A binder for cystatin-2, a cysteine protease inhibitor from Ornithodoros ticks, has to cover an uneven site made of loops, strands and a stretch of helix. Nonpolar side chains lie there alongside charged groups and exposed backbone, and a 63-residue minibinder with two helices must compensate for the water it displaces from each. All structures and binding outcomes described here are computed, and none has been measured.

Target sequence: MSSFKVAVLLIAVYGASQGTSIPGGWTRQDPTEARFLELAHFATSSQTEGREFYDTVVTVKEVETQVVAGMNYKLTIEISPSVCKIGEVQYSAEQCVPKDAQQKSTCVAVIYHVPWQNQKSVTSYRCE

Starting binder sequence: SEELERRARRLEAELARLTAEYFRLLDEYERTGGAIEQLKRVEEQGRHLALEIARVERELAAQ

Structure prediction before any mutation:
């Protein structure tokens, strides 16, 4: 028996806002917190393959965290090509501004961070 | 059931509180190198809560 009527209603009610747990043990966070923007810049600056210019972060749209042996961060971000040419300048969130902030793409990045091992890595990065 | 939904909300609220504590401890660790054992303990507690929440969510989906 599908619980289509009840399950759909419950999902809609539970999926509404910050601090809501979602399947897989992910918790929604406030995407405007500075720590998530820093992680977004870390993720996008690591993505240089096939690019001439660094992308930069325009907006963090959504953040989910998952407690594992450390923390997984799943960030839904808007990015845009920046003025910084890869190989000529070091990435800097302050200096690598968008060429045209209206020209943007949406990506989902997953970052795994284990503070007590000084381990931080981008484990998934997918764009539109 | 309403009771399962209430339990899920309570567990989610507790996980949110532990996650906020994790970030406070992470800030202290990054600033001073201290609080590492507390950070690990809070992470472990959060992991256990996340598993319990997943269990409750499976029960709700099965109704």
């Amino acid at each position: 028996m599908s619980s289509f009527k009840v399950a759909v209603l419950l999902i809609a009610v539970y999926g509404a806002s910050q601090g809501t747990s979602i399947p897989g043990g992910w918790t929604r966070q406030d995407p405007t917190e500075a720590r998530f923007l820093e992680l977004a810049h870390f993720a996008t600056s690591s993505q240089t393959e096939g690019r001439e210019f660094y992308d930069t972060v325009v907006t963090v749209k959504e953040v989910e965290t998952q407690v594992v042996a450390g923390m997984n961060y799943k960030l839904t971000i808007e990015i845009s090509p920046s003025v910084c040419k890869i190989g000529e300048v070091q990435y800097s969130a302050e200096q690598c501004v968008p060429k045209d902030a209206q020209q943007k793409s949406t990506c989902v990045a997953v970052i795994y961070h284990v503070p007590w091992q000084n381990q931080k890595s981008v484990t998934s990065y997918r764009c539109e | 059931s309403e009771e399962l939904e209430r339990r899920a909300r309570r567990l989610e609220a507790e996980l949110a509180r532990l996650t906020a504590e994790y970030f406070r401890l992470l800030d202290e660790y990054e600033r001073t190198g201290g609080a590492i054992e507390q950070l690990k303990r809070v992470e472990e507690q959060g992991r256990h809560l996340a598993l319990e929440i997943a269990r409750v969510e499976r029960e709700l989906a099965a109704q």

Each variant makes one swap in the template, meaning the best design so far, and is compared with it.

E30I replaces a glutamate on the binder's first helix that only grazes target H113. In the calculations, the swap appears to compromise binding severely. No reliable bound arrangement emerges, and the glutamate's faint contact does not explain so large a loss.

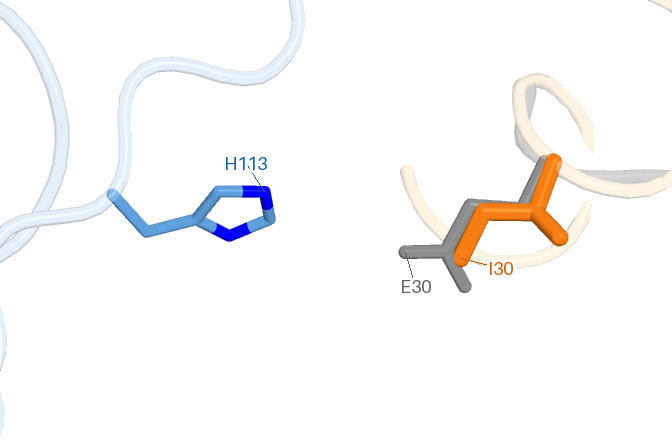
E30I is overlaid on the template's pose near target H113, with the old side chain gray, the new one orange and target residues blue. Each close-up shows one of several predicted models, with close polar atoms joined by dashes; the text goes by what most predictions agree on, which may be fewer bonds.

Next F23W is examined, enlarging a first-helix phenylalanine that rests against target R35, F36, T65 and Y73. Predicted binding is greatly diminished by it. The variant cannot be placed on the target with confidence, perhaps because the larger indole fits poorly among these neighbors.

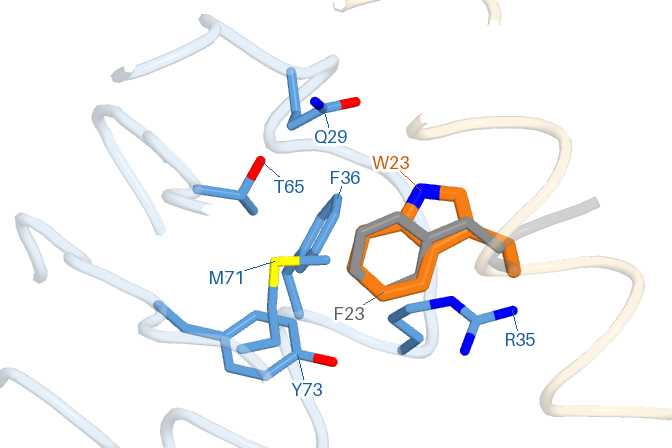
F23W is shown with target Q29, R35, F36, T65, M71 and Y73.

E12R reverses the charge of a first-helix residue that has no lasting target contact. Per the model, it probably boosts affinity. The arginine hydrogen-bonds to the backbone of target W26, while binder F23, A50 and A54 gain contacts with target M71, I22 and P23, respectively, and binder K40 leaves target W116. Arginine's reach and ability to donate hydrogen bonds plausibly supply an extra anchor. This variant becomes the template.

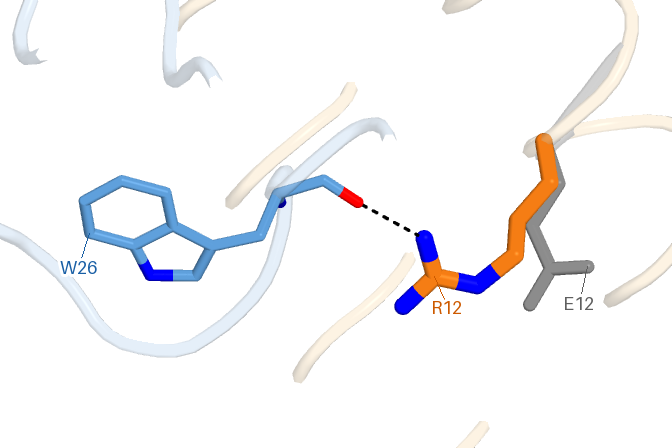
E12R is shown beside target W26, with the old binder overlaid on the new pose.

L15T shortens a first-helix leucine lying against target G25. Versus the template, this variant is predicted to be the weaker binder. Threonine keeps that contact and binder I53 reaches target G24, but packing against target I22, P23 and V67 is reduced. A small, beta-branched residue may support this part of the helix less well.

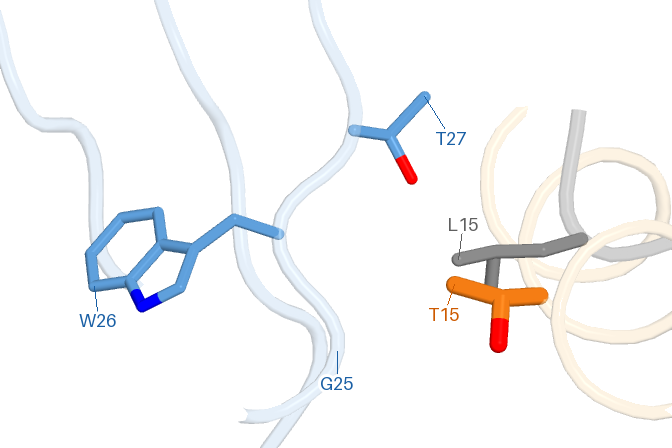
L15T is shown with target G25, W26 and T27.

E43Y changes a second-helix glutamate that sits against target V67, A69, G70 and W116 and hydrogen-bonds to the G70 backbone. By the computed ranking, it appears to compromise binding badly. Tyrosine forms backbone hydrogen bonds with target V68, A69 and G70, but the binder shifts and gives up contacts with target G25, M71 and W116 elsewhere. Satisfying the hydroxyl may pull the interface out of register, so extra hydrogen bonds need not be a gain.

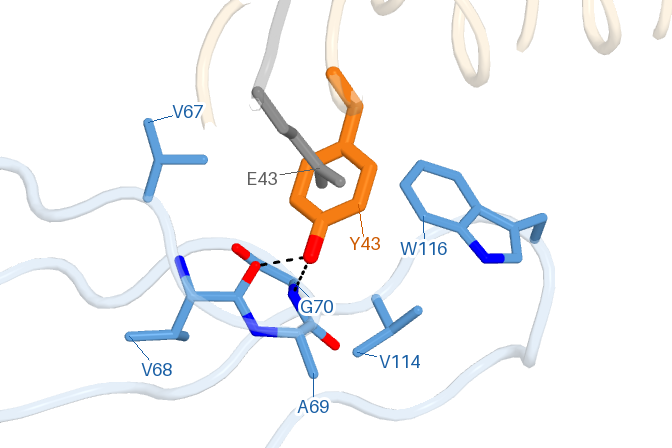
E43Y is shown with target V67, V68, A69, G70, V114 and W116.

Here R47E is examined, at a second-helix arginine that brushes target I22 and V67. Modelled binding is diminished by it. Glutamate skims target A16 and V67, while binder Y22 loses target W116 and binder A54 loses target P23. No salt bridge is broken, so the cost may be indirect.

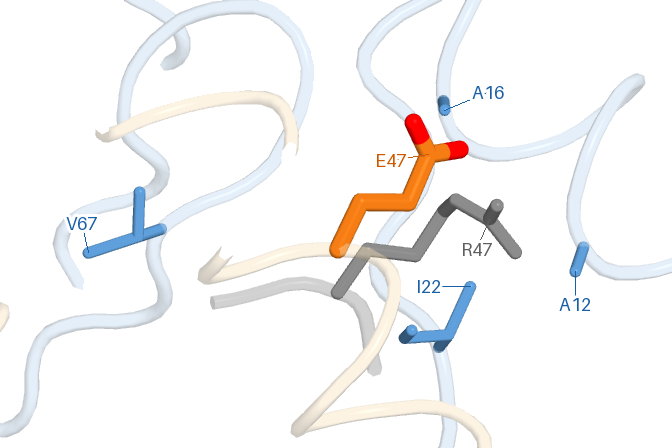
R47E is shown with target A12, A16, I22 and V67.

Y22T removes a first-helix aromatic ring that contacts target M71 and W116. Per the model, it probably lowers affinity sharply. No dependable complex is predicted, which suggests that threonine is too short to bridge these two large nonpolar side chains.

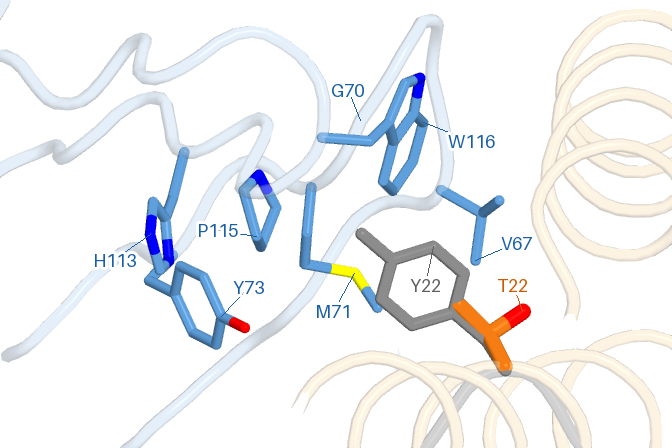
Y22T is shown among target residues including M71, Y73, P115 and W116.

Y29F removes the hydroxyl from a first-helix tyrosine resting on target P115 and W116. Versus the template, the variant is expected to bind about equally well. Phenylalanine keeps both contacts, and target W116 gains binder K40 while losing binder Y22. The ring seems to do the work here. The template retains tyrosine.

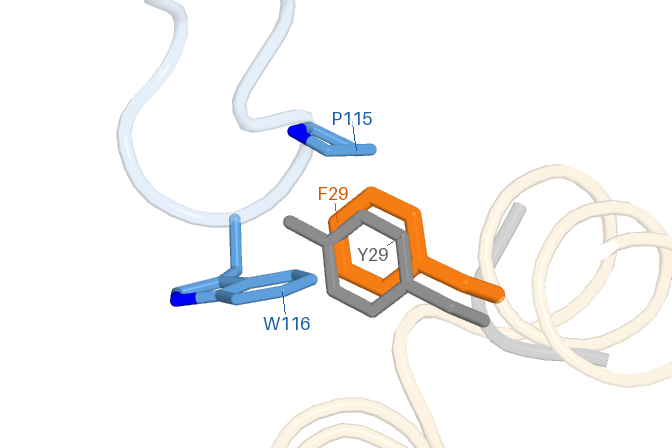
Y29F is shown with target P115 and W116.

E43F returns to the glutamate that meets target V67, A69, G70 and W116 and bonds to the G70 backbone. In the calculations, this swap appears to boost binding. Phenylalanine keeps those neighbors without the hydrogen bond. Binder K40 and R47 settle onto target W116 and V67, although binder L15 loses target G25 and binder F23 loses target T65 and M71. A plain ring probably suits this largely nonpolar patch, avoiding both the cost of burying a charge and the demands of tyrosine's hydroxyl. E43F joins E12R in the template.

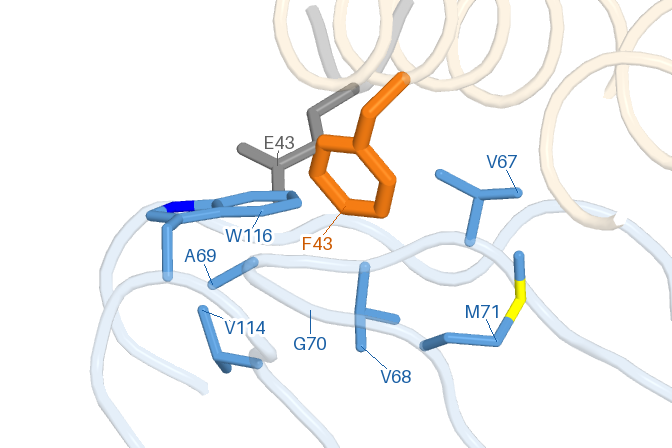
E43F is shown among target residues including V67, A69, G70 and W116.

Now I53R is examined, at a second-helix isoleucine with no persistent target partner. Predicted binding is diminished by it. Arginine hydrogen-bonds to target T27 and the backbone of target W26, so the contacts alone do not explain the decline. It may compete with binder R12, another positive charge aimed at that loop.

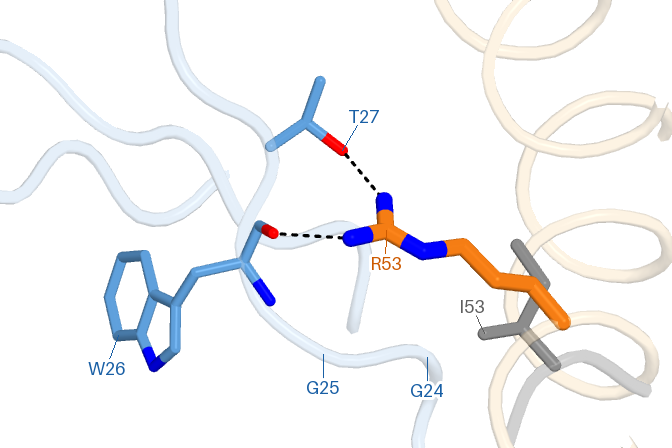
I53R is shown with target G24, G25, W26 and T27.

R47E is tried on the updated template, where the arginine lies against target V67. Per the model, it probably lowers affinity a great deal. Glutamate bonds to the backbone of target A69, but binder Y22 again loses target W116. That loss on both templates hints that glutamate here disturbs aromatic packing elsewhere.

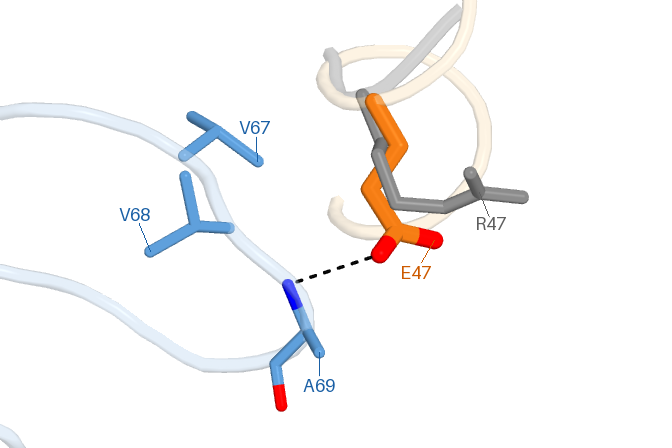
R47E is shown with target V67, V68 and A69, with the old binder overlaid on the new pose.

L26F enlarges a first-helix leucine that touches target P115. Versus the template, the variant is predicted to be much the weaker binder. The ring keeps that contact and adds target H113. Nothing in these contacts accounts for the drop, though a rigid ring may fit the space awkwardly.

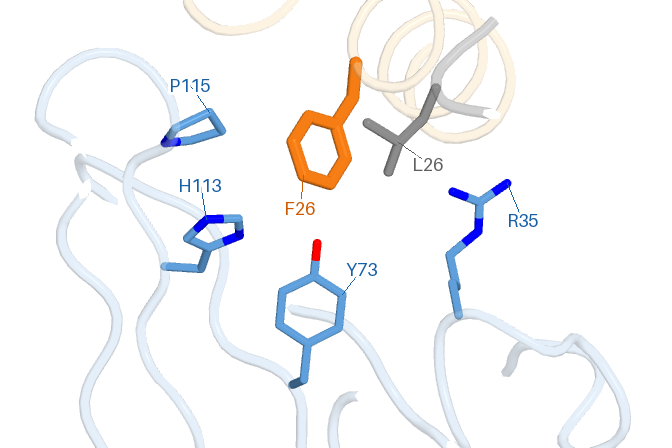
L26F is shown with target R35, Y73, H113 and P115.

L60I alters the branching of a second-helix residue that makes no regular contact with the target. By the computed ranking, it appears to be neutral. Isoleucine finds no partner either, as expected for a position outside the interface, and the template keeps leucine.

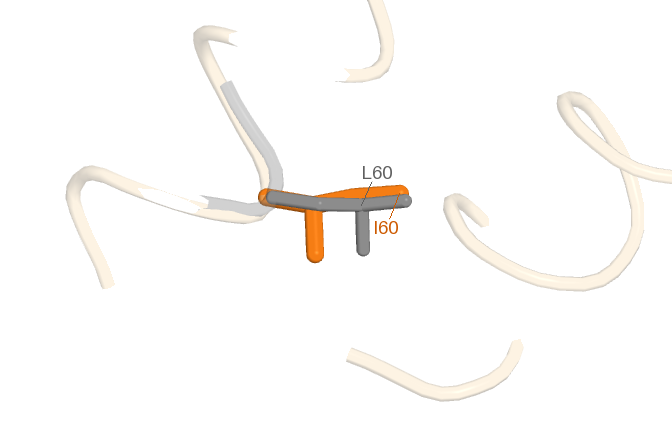
L60I is shown with no target residue near enough to draw.

Here L26D is examined, putting an acid in place of the leucine on target P115. Modelled binding is diminished by it. Aspartate only grazes target Y73, H113 and P115. Binder F23 and L39 pick up target Q29 and P115, while binder Y22 loses target W116. Together with L26F, this suggests a preference for a medium-sized aliphatic side chain.

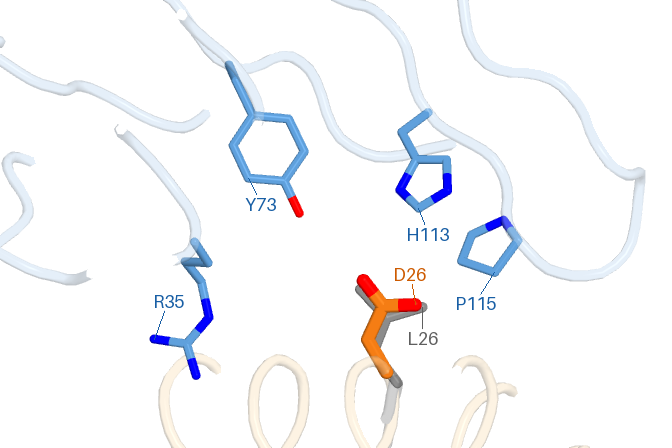
L26D is shown with target R35, Y73, H113 and P115.

D27Q neutralizes a first-helix aspartate that forms a salt bridge with target R35. Per the model, it probably lowers affinity. Glutamine makes no stable target contact, so the missing charge pair is the likely cause.

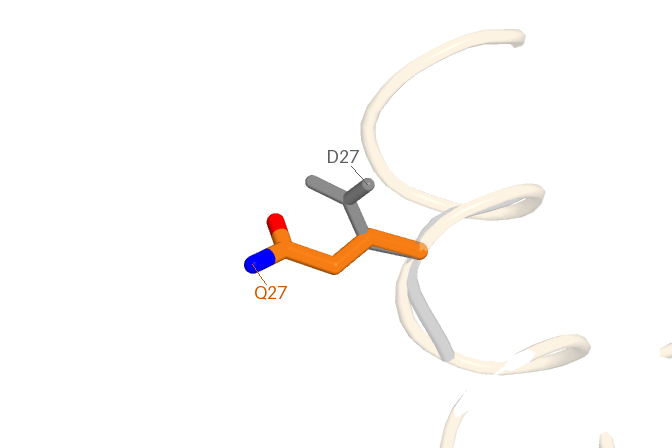
D27Q is shown with the old binder overlaid on the new pose and no target residue near enough to draw.

F23W is tried on the current template, where the phenylalanine contacts target R35, F36 and Y73. Against this template, the variant is expected to be by far the weaker binder. Tryptophan adds target Q29 and T65 and a hydrogen bond to target Y73, while binder L26 and E57 reach target H113 and S21. These gains do not explain the result, but poor outcomes on two templates suggest that the indole is oversized.

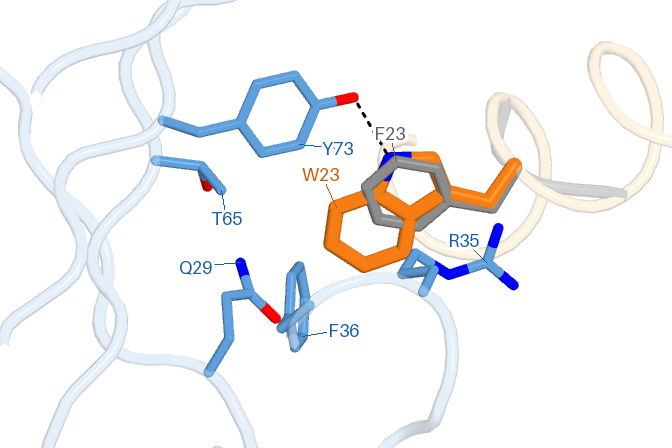
F23W is shown with target Q29, R35, F36, T65 and Y73, with the old binder overlaid on the new pose.

G46M adds a side chain to a second-helix glycine that scarcely reaches target V67. In the calculations, it appears to boost binding. Methionine rests against that valine, and binder L26 and L39 gain target H113 and P115. It plausibly fills a nonpolar gap, and replacing glycine may also steady the helix. The swap is kept.

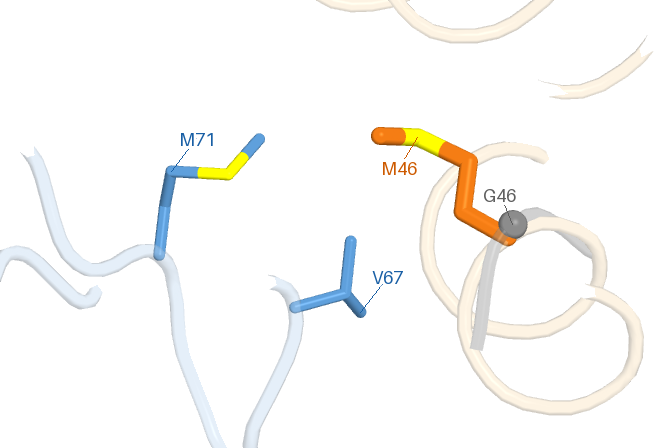
G46M is shown with target V67 and M71.

The best design combines E12R, E43F and G46M. It has a confidently modelled interface and is predicted to bind far better than the starting binder.

Final binder sequence: SEELERRARRLRAELARLTAEYFRLLDEYERTGGAIEQLKRVFEQMRHLALEIARVERELAAQ

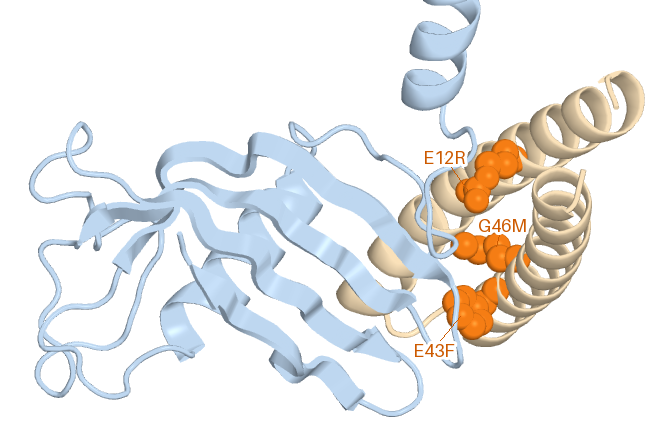
The final complex shows the target in pale blue, the binder in pale orange and the side chains that differ from the start as orange spheres.

Against this target, the predictions favor a closely fitted nonpolar core with a few polar anchors. On the binder's second helix, a hydroxyl-free ring at 43 and methionine at 46 cover the region around target V67, while binder I36, L39 and K40 flank target W116. On the first helix, the favored choices are a large aromatic at 22 for target M71 and W116, phenylalanine at 23 for target R35, F36 and Y73, and leucine at 26 with tyrosine or phenylalanine at 29 for target P115. The anchors are an acid at 27, paired with target R35, and arginine at 12, bonded to target T27 and the W26 backbone.

The predictions also favor keeping binder L15, E30 and R47. They argue against larger rings at 23 or 26, a short side chain at 22, tyrosine at 43, acids at 26 or 47, and arginine at 53, even where such swaps add contacts.